A surface made of helix faces and loops poses a mixed chemical problem: a binder has to cover aromatic rings, prolines and alanines without stranding the polar groups between them. The site in this case lay on an alphaproteobacterial protein of the glyoxalase/bleomycin resistance/extradiol dioxygenase family, and the binder was a nanobody.

Target sequence: MSEPLAASHTAPKFAAANPGALANWYEAMLGFPHKAIFEDGAYAIVRRGDLTLHFWQCRDRKIAENTACYTELRSVSDLNALHAEWFARAQQSGFHPGRIEPEPQDQTGHGMREFHVWDPAGNLIGFGANLET

Starting nanobody: QVQLVESGGGLVQAGGSLRLSCTASGRLSDDDAVAWFRQAPGKERDRVSAIYLFDDYTWYHDSVKGRFTISRDNAKNTVYLQMNSLKPEDTAVYYCAADKYYYRVKDSDYDYWGQGTQVTVSS

Structure prediction before any mutation:
């Protein structure tokens, strides 16, 4: 018999050649208002609302390109609003905007609206919301 | 550790073309971005174009869109700026710069700079 874990949260760890610089990118380009940089830029943390990401130093881009997480938003309205915000930021950037899918897509097989974002290091975040929200 | 040398500047009539070259002494990696900046007399240095070497994503300042094209030749370790339909207001010293952390969001973060090459556009 196992008891539920007494964990407070889980944060994905994303790989980057320069974690501090990637954290600055998330702050500037994706509007993460909280940022902490450690180890002279070799480790960093960003947070926006309930989403916290950690960045660790790794110069092998293939590691980042195979690193992903998935975030479920509370409603389709929240998902649409986030996508519109980030797509607009990407269009007006003077720096590498990463990649964001141009529109969310409905995955009717499992009842979710989804879109994906790739940061410039290659890490992937999927976002989804239940279509019934 | 990386030295950048610009070439291809000179005097050209308005409406003319020039191609600038930026050659690196060490090998540029896929993690690098290369940008062209320009500085006219009495003005601040402004970024006019950039290329990100891992995916060839390019960016252009609005003042040069449609007229300038940035490109690279990996075999020659060189980045080019093709400048067409030149105007007198394009007159400036053009600098090549490299950024080893391609996700920087500030112009002041570029790590390596060339000495510059003069471009003069006469009317």
């Amino acid at each position: 018999m196992s008891e539920p874990l007494a964990a407070s949260h889980t944060a994905p760890k994303f790989a980057a050649a320069n974690p501090g610089a990637l954290a600055n990118w998330y702050e500037a380009m994706l509007g993460f208002p909280h940022k902490a940089i450690f180890e002279d830029g070799a480790y960093a943390i960003v947070r926006r609302g309930d989403l916290t990401l950690h960045f660790w130093q790794c110069r092998d881009r293939k590691i980042a390109e195979n690193t992903a997480c998935y975030t479920e938003l509370r409603s389709v309205s929240d998902l649409n609003a986030l996508h519109a915000e980030w797509f607009a930021r990407a269009q007006q950037s003077g720096f590498h905007p990463g990649r964001i899918e141009p529109e969310p897509q409905d995955q009717t097989g499992h009842g979710m609206r989804e879109f994906h974002v790739w940061d410039p290091a290659g890490n992937l975040i999927g976002f989804g919301a239940n279509l019934e929200t | 550790q990386v030295q950048l040398v610009e070439s291809g500047g000179g005097l050209v009539q308005a409406g003319g073309s020039l191609r600038l070259s930026c050659t690196a002494s060490g090998r540029l990696s896929d993690d690098d971005a290369v940008a062209w900046f320009r500085q006219a007399p009495g003005k601040e240095r402004d970024r006019v174009s950039a290329i990100y070497l891992f995916d060839d994503y390019t960016w252009y300042h609005d003042s040069v869109k449609g007229r300038f094209t940035i490109s690279r030749d990996n075999a020659k370790n060189t980045v080019y700026l093709q400048m067409n339909s030149l105007k007198p207001e394009d007159t400036a010293v053009y600098y090549c710069a490299a950024d080893k952390y391609y996700y920087r969001v500030k112009d002041s973060d570029y790590d390596y700079w060339g000495q510059g090459t003069q471009v003069t556009v006469s009317s």

Every structure and effect described here was computed, not measured. Nanobody numbering runs sequentially along the chain. Each candidate was made from the parent sequence, meaning the best design up to that point.

The first candidate was F54W/Y57L, in CDR2. The binder's Phe54 lay against the target's Arg61 and His96, and its Tyr57 against His96 and Pro97. The prediction was a regression from the parent sequence. The variant could not be placed reliably on the target, so neither the larger ring nor the missing one could be blamed.

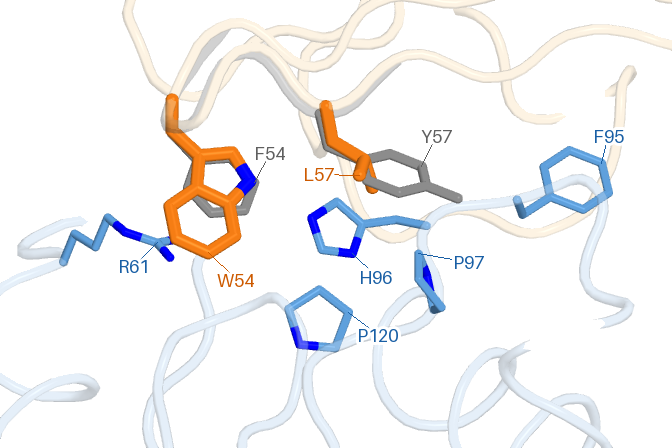
F54W/Y57L beside target Arg61, His96 and Pro97, with old side chains gray, new ones orange and target residues blue. Here and below, any dashes link polar atoms that lie close in one sampled model; some don't hold up in repeat predictions, and the text doesn't count them.

Y101F/Y103N altered CDR3. Tyr101 touched target Asn18, while Tyr103 hydrogen-bonded to the backbone of target Ala17 and Asn18 and nestled among Asn18, Ala21, Leu22, Trp25 and Pro120. Bearing these edits, the nanobody was predicted to bind less strongly. Its position was uncertain, but asparagine was probably too small to fill that patch.

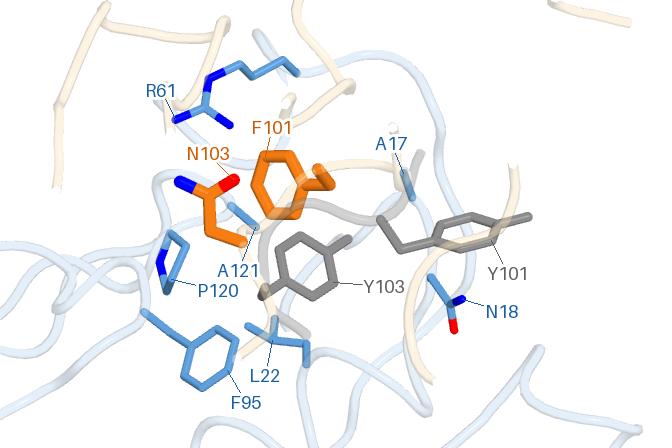
Y101F/Y103N overlaid on the parent's pose, near target Ala17, Asn18 and Leu22.

Y52Q/F54L replaced Tyr52, which rested on target His96 and hydrogen-bonded to its backbone, and Phe54, which touched the same histidine and Arg61. The modelled hold was weaker. No dependable arrangement emerged; removing both rings may have left His96 poorly covered.

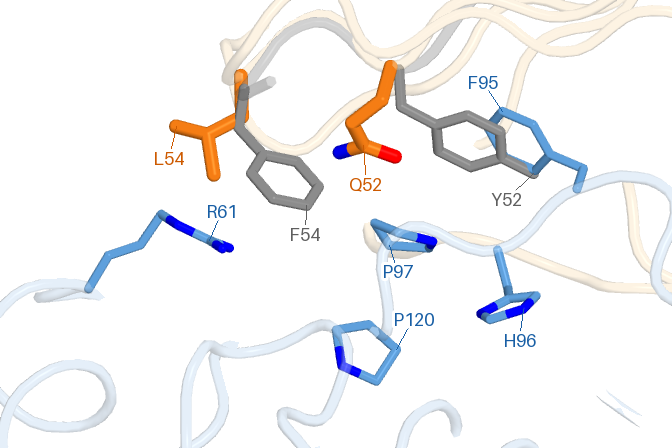
Y52Q/F54L with target Arg61, Phe95 and His96.

In W59S/Y103I, the binder gave up the tryptophan lying on target Gly94 and the tyrosine reaching the Ala17 and Asn18 backbone. This variant behaved as a compromised binder in the prediction. Its contacts were unresolved, although serine offers little surface and an isoleucine side chain cannot hydrogen-bond.

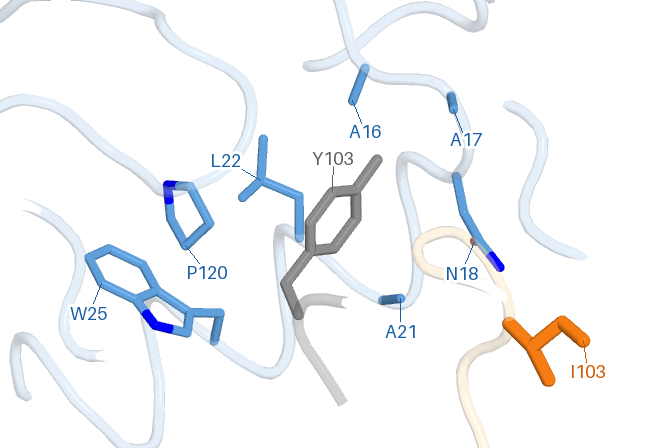
Y103I overlaid on the parent's pose, among target Asn18, Leu22 and Trp25.

D31L/Y103W changed the same tyrosine along with CDR1's Asp31, which only grazed target Arg59. The computed result was a step down from the parent sequence, with no trustworthy geometry. Tryptophan is aromatic too, but it may have been unable to reproduce the tyrosine's fit and hydrogen bonds.

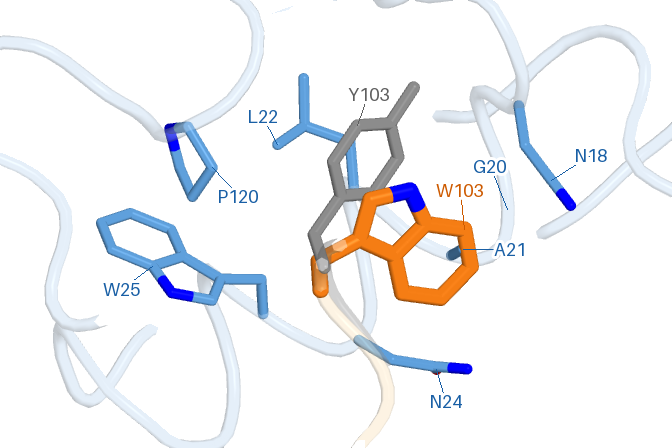
Y103W overlaid on the parent's pose, near target Asn18, Ala21 and Trp25.

Y57K/Y102N removed the ring over target His96 and Pro97, together with Tyr102, which hydrogen-bonded to target Arg61 and the Pro120 backbone and leaned on that proline. With these edits, the nanobody was expected to bind less strongly. Without a reliable complex, the cause remained open.

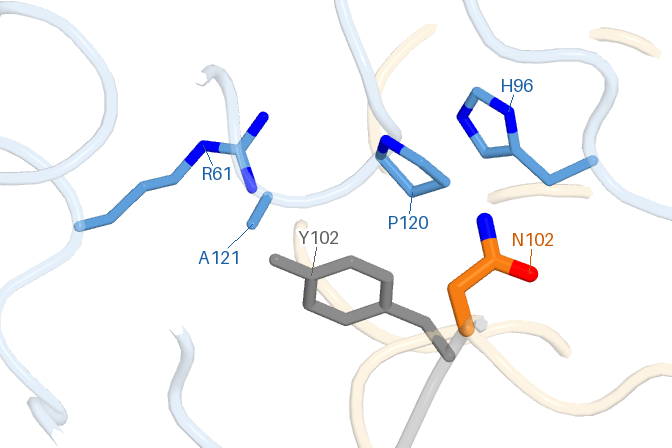
Y102N beside target Arg61, Pro120 and Ala121.

D55L/Y102H altered that tyrosine again, plus Asp55, a hydrogen-bond partner of target His96. The predicted grip was weaker and the binding mode unclear. Leucine's side chain could not have kept the bond to the histidine, which may have contributed.

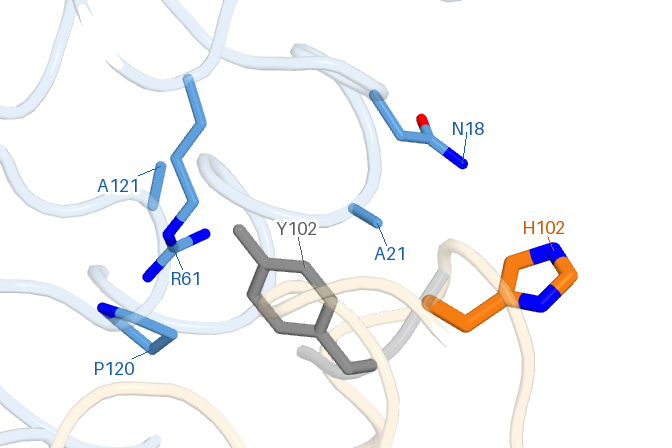
Y102H with target Asn18, Arg61 and Pro120.

Y57S/K106L shortened the side chain covering target His96 and Pro97 and replaced Lys106, which merely brushed target Phe95. The variant was modelled as a poorer binder, with no well-defined placement. Lost cover over the proline was a plausible cost, though the two edits were not separated.

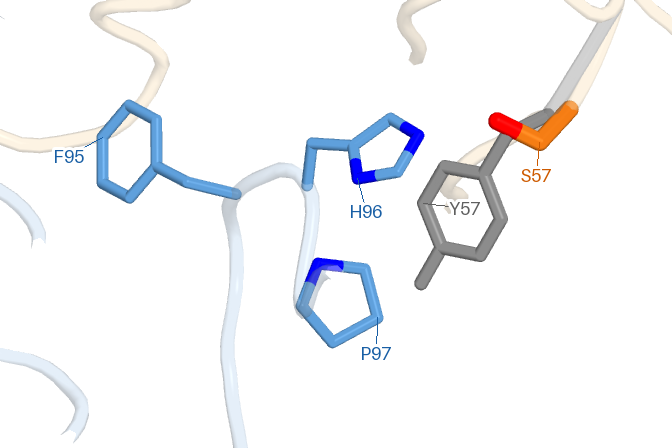
Y57S overlaid on the parent's pose, by target Phe95, His96 and Pro97.

Y57F/V105M took only the hydroxyl from that ring and lengthened Val105, which sat against target Trp25 and Ala28. The prediction fell below the parent sequence and gave no firm contacts. Methionine may have crowded the helix, or the hydroxyl may have mattered.

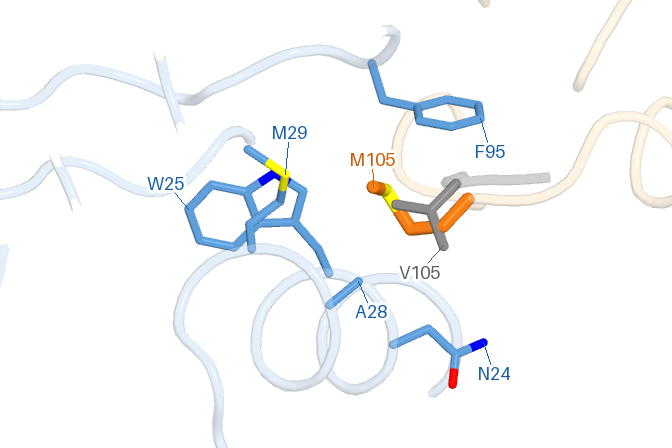
V105M facing target Trp25, Ala28 and Met29.

Y52I/F54M returned to the two binder rings on target His96, the second of which also met Arg61. Carrying this pair, the nanobody was predicted to bind less tightly. Its orientation was unsettled, and greasy side chains alone were apparently not enough here.

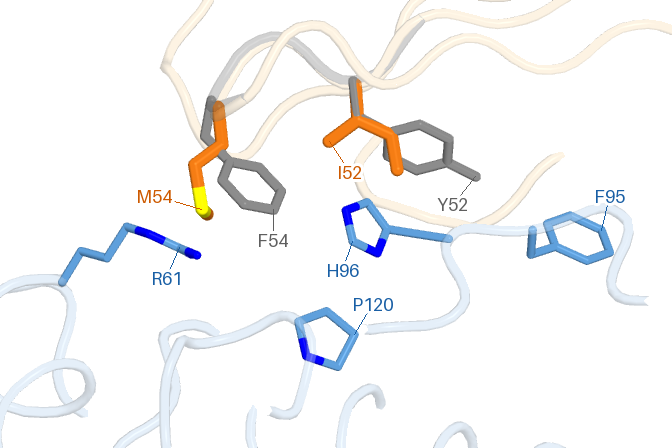
Y52I/F54M overlaid on the parent's pose, near target Arg61, Phe95 and His96.

Y52W/F54I changed the same neighbours of target His96 and Arg61. The modelled hold was stronger, and this candidate became the parent sequence. Trp52 lacked the tyrosine's backbone hydrogen bond but spread across target Phe95 and His96, while Ile54 kept the contact with Arg61. Both earlier pairs at these positions had left no ring, so a broad aromatic face at 52 seemed a likely benefit, although isoleucine's share could not be separated.

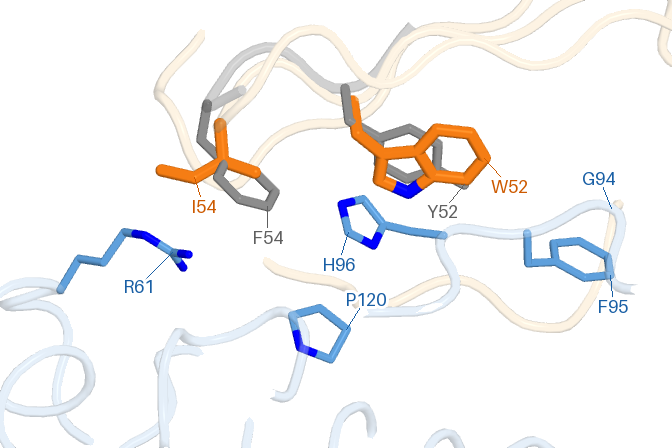
Y52W/F54I beside target Arg61, Phe95 and His96.

On that background, D55S/Y57R replaced the aspartate bonded to target His96 and the tyrosine lying over His96 and Pro97. The variant was predicted to be a severely compromised binder and could not be positioned with confidence. Serine may have fallen short of the histidine, and flexible arginine may have covered the proline poorly.

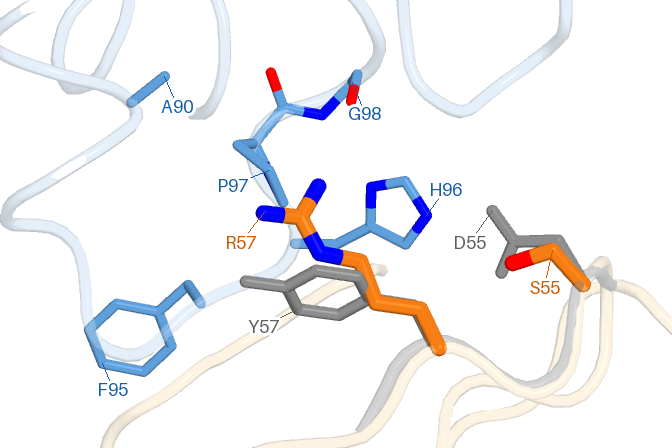
D55S/Y57R overlaid on the parent's pose, near target Ala90, His96 and Pro97.

Next came Y102N/R104N. In the current parent sequence, Tyr102 no longer made a steady target contact, and Arg104 only skimmed target Phe95. The prediction was a large improvement, and both edits were carried forward. Asn102 touched target Pro120 and hydrogen-bonded to its backbone, while Asn104 stayed at the fringe of target Ala21 and Phe95. A short amide plausibly fitted where the ring had become idle, though removing the arginine may also have helped. Y102N had fared worse earlier, but with a different companion edit and while the tyrosine was still engaged.

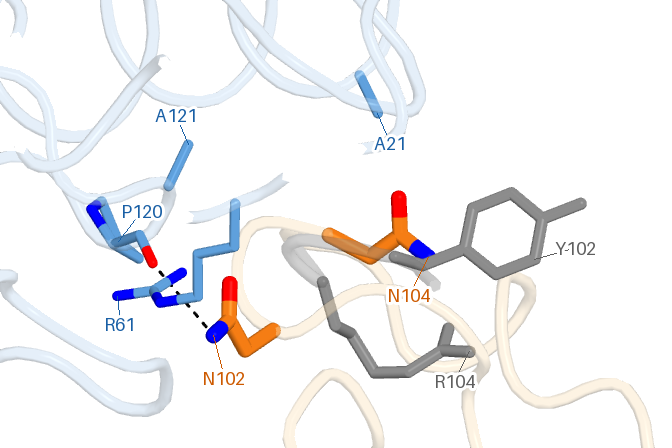
Y102N/R104N with target Ala21, Arg61 and Pro120, the two binders superimposed.

Y57N/N104Y removed the ring on target His96 and Pro97 and added one where Asn104 scarcely reached Ala21 and Phe95. The computed hold was far weaker. Asn57 retained only Pro97. Tyr104 met target Asn24, Ala28 and Phe95, and binder Tyr103 gained a backbone-to-backbone hydrogen bond with His96. However, binder Arg47 lost Phe95, and Asn102 lost both its interactions with Pro120. The new contacts seemed to come at the price of shifting CDR3.

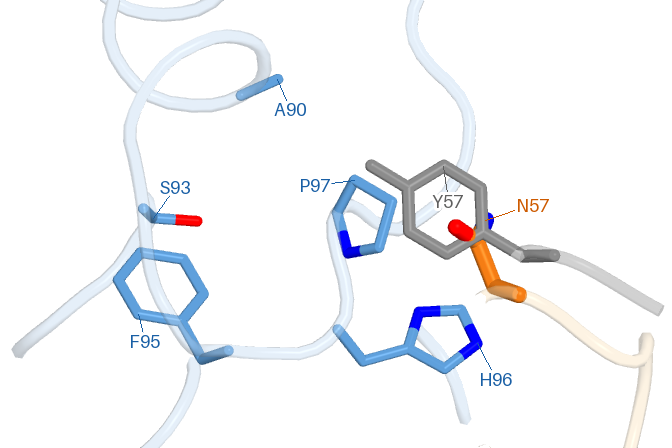
Y57N beside target Ser93, His96 and Pro97.

D31S/Y101F edited Asp31, by now in a salt bridge with target Arg61, and Tyr101, which lay on target Ala17 and Asn18. The variant behaved as a much poorer binder in the model. Ser31 made no lasting contact, while Phe101 touched Ala17 and hydrogen-bonded through its backbone to Asn18. Binder Asn102 also let go of target Pro120, and Tyr103 lost its bond to the Asn18 backbone. The salt bridge, the hydroxyl or both may have kept these neighbours aligned.

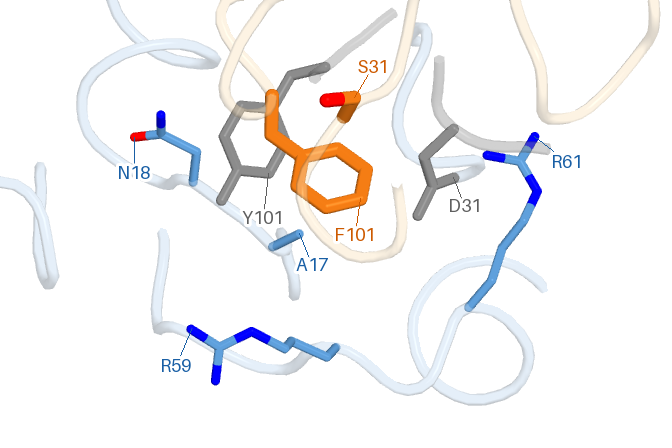
D31S/Y101F with target Ala17, Asn18, Arg59 and Arg61.

D55E/V105P lengthened the aspartate that touched and hydrogen-bonded to target His96, and replaced a valine now surrounded by target Asn24, Trp25, Ala28, Met29 and Phe95. The predicted regression from the parent sequence was large. No credible complex was available to explain it, but glutamate may have overshot the histidine, or proline distorted the loop.

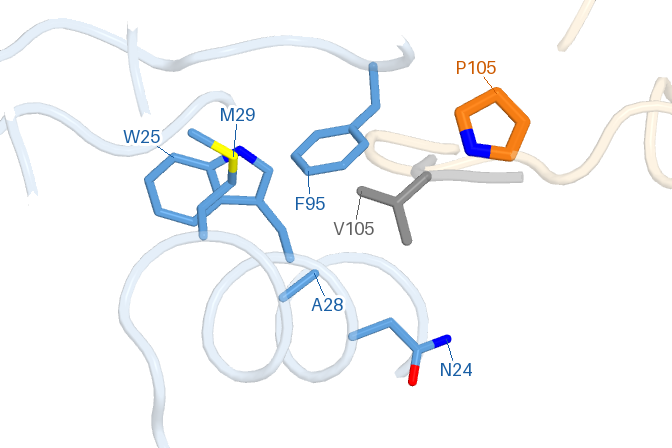
V105P among target Asn24, Trp25, Ala28, Met29 and Phe95.

The best design overall was Y52W/F54I/Y102N/R104N, which was predicted to bind far better than the starting nanobody and had a confidently modelled interface.

Final sequence: QVQLVESGGGLVQAGGSLRLSCTASGRLSDDDAVAWFRQAPGKERDRVSAIWLIDDYTWYHDSVKGRFTISRDNAKNTVYLQMNSLKPEDTAVYYCAADKYNYNVKDSDYDYWGQGTQVTVSS

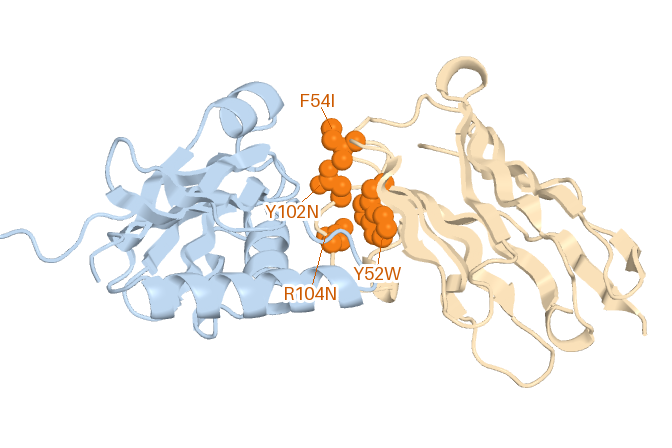
The whole final complex, with the target pale blue, the binder pale orange and the Y52W/F54I/Y102N/R104N side chains as orange spheres.

The predictions favored a binder that held two patches at once. On the target's Gly94 to Pro97 loop, that meant aromatic side chains at binder positions 52, 57 and 59, with hydrogen bonds from Asp55 and framework Arg47. Alongside, target Arg61 took an aliphatic contact from Ile54 and a countercharge from Asp31. On the target's Ala17 to Met29 stretch and nearby Pro120, they favored tyrosines at binder positions 101 and 103, a short amide at 102 and a compact hydrophobe at 105, with a small polar residue at 104.

They disfavored candidates that replaced Tyr57, Tyr103, Asp55 or Val105, stripped the rings from both 52 and 54, or gained new contacts by sacrificing established ones. Because every edit came in a pair, these preferences were firmer for the combinations than for any single residue.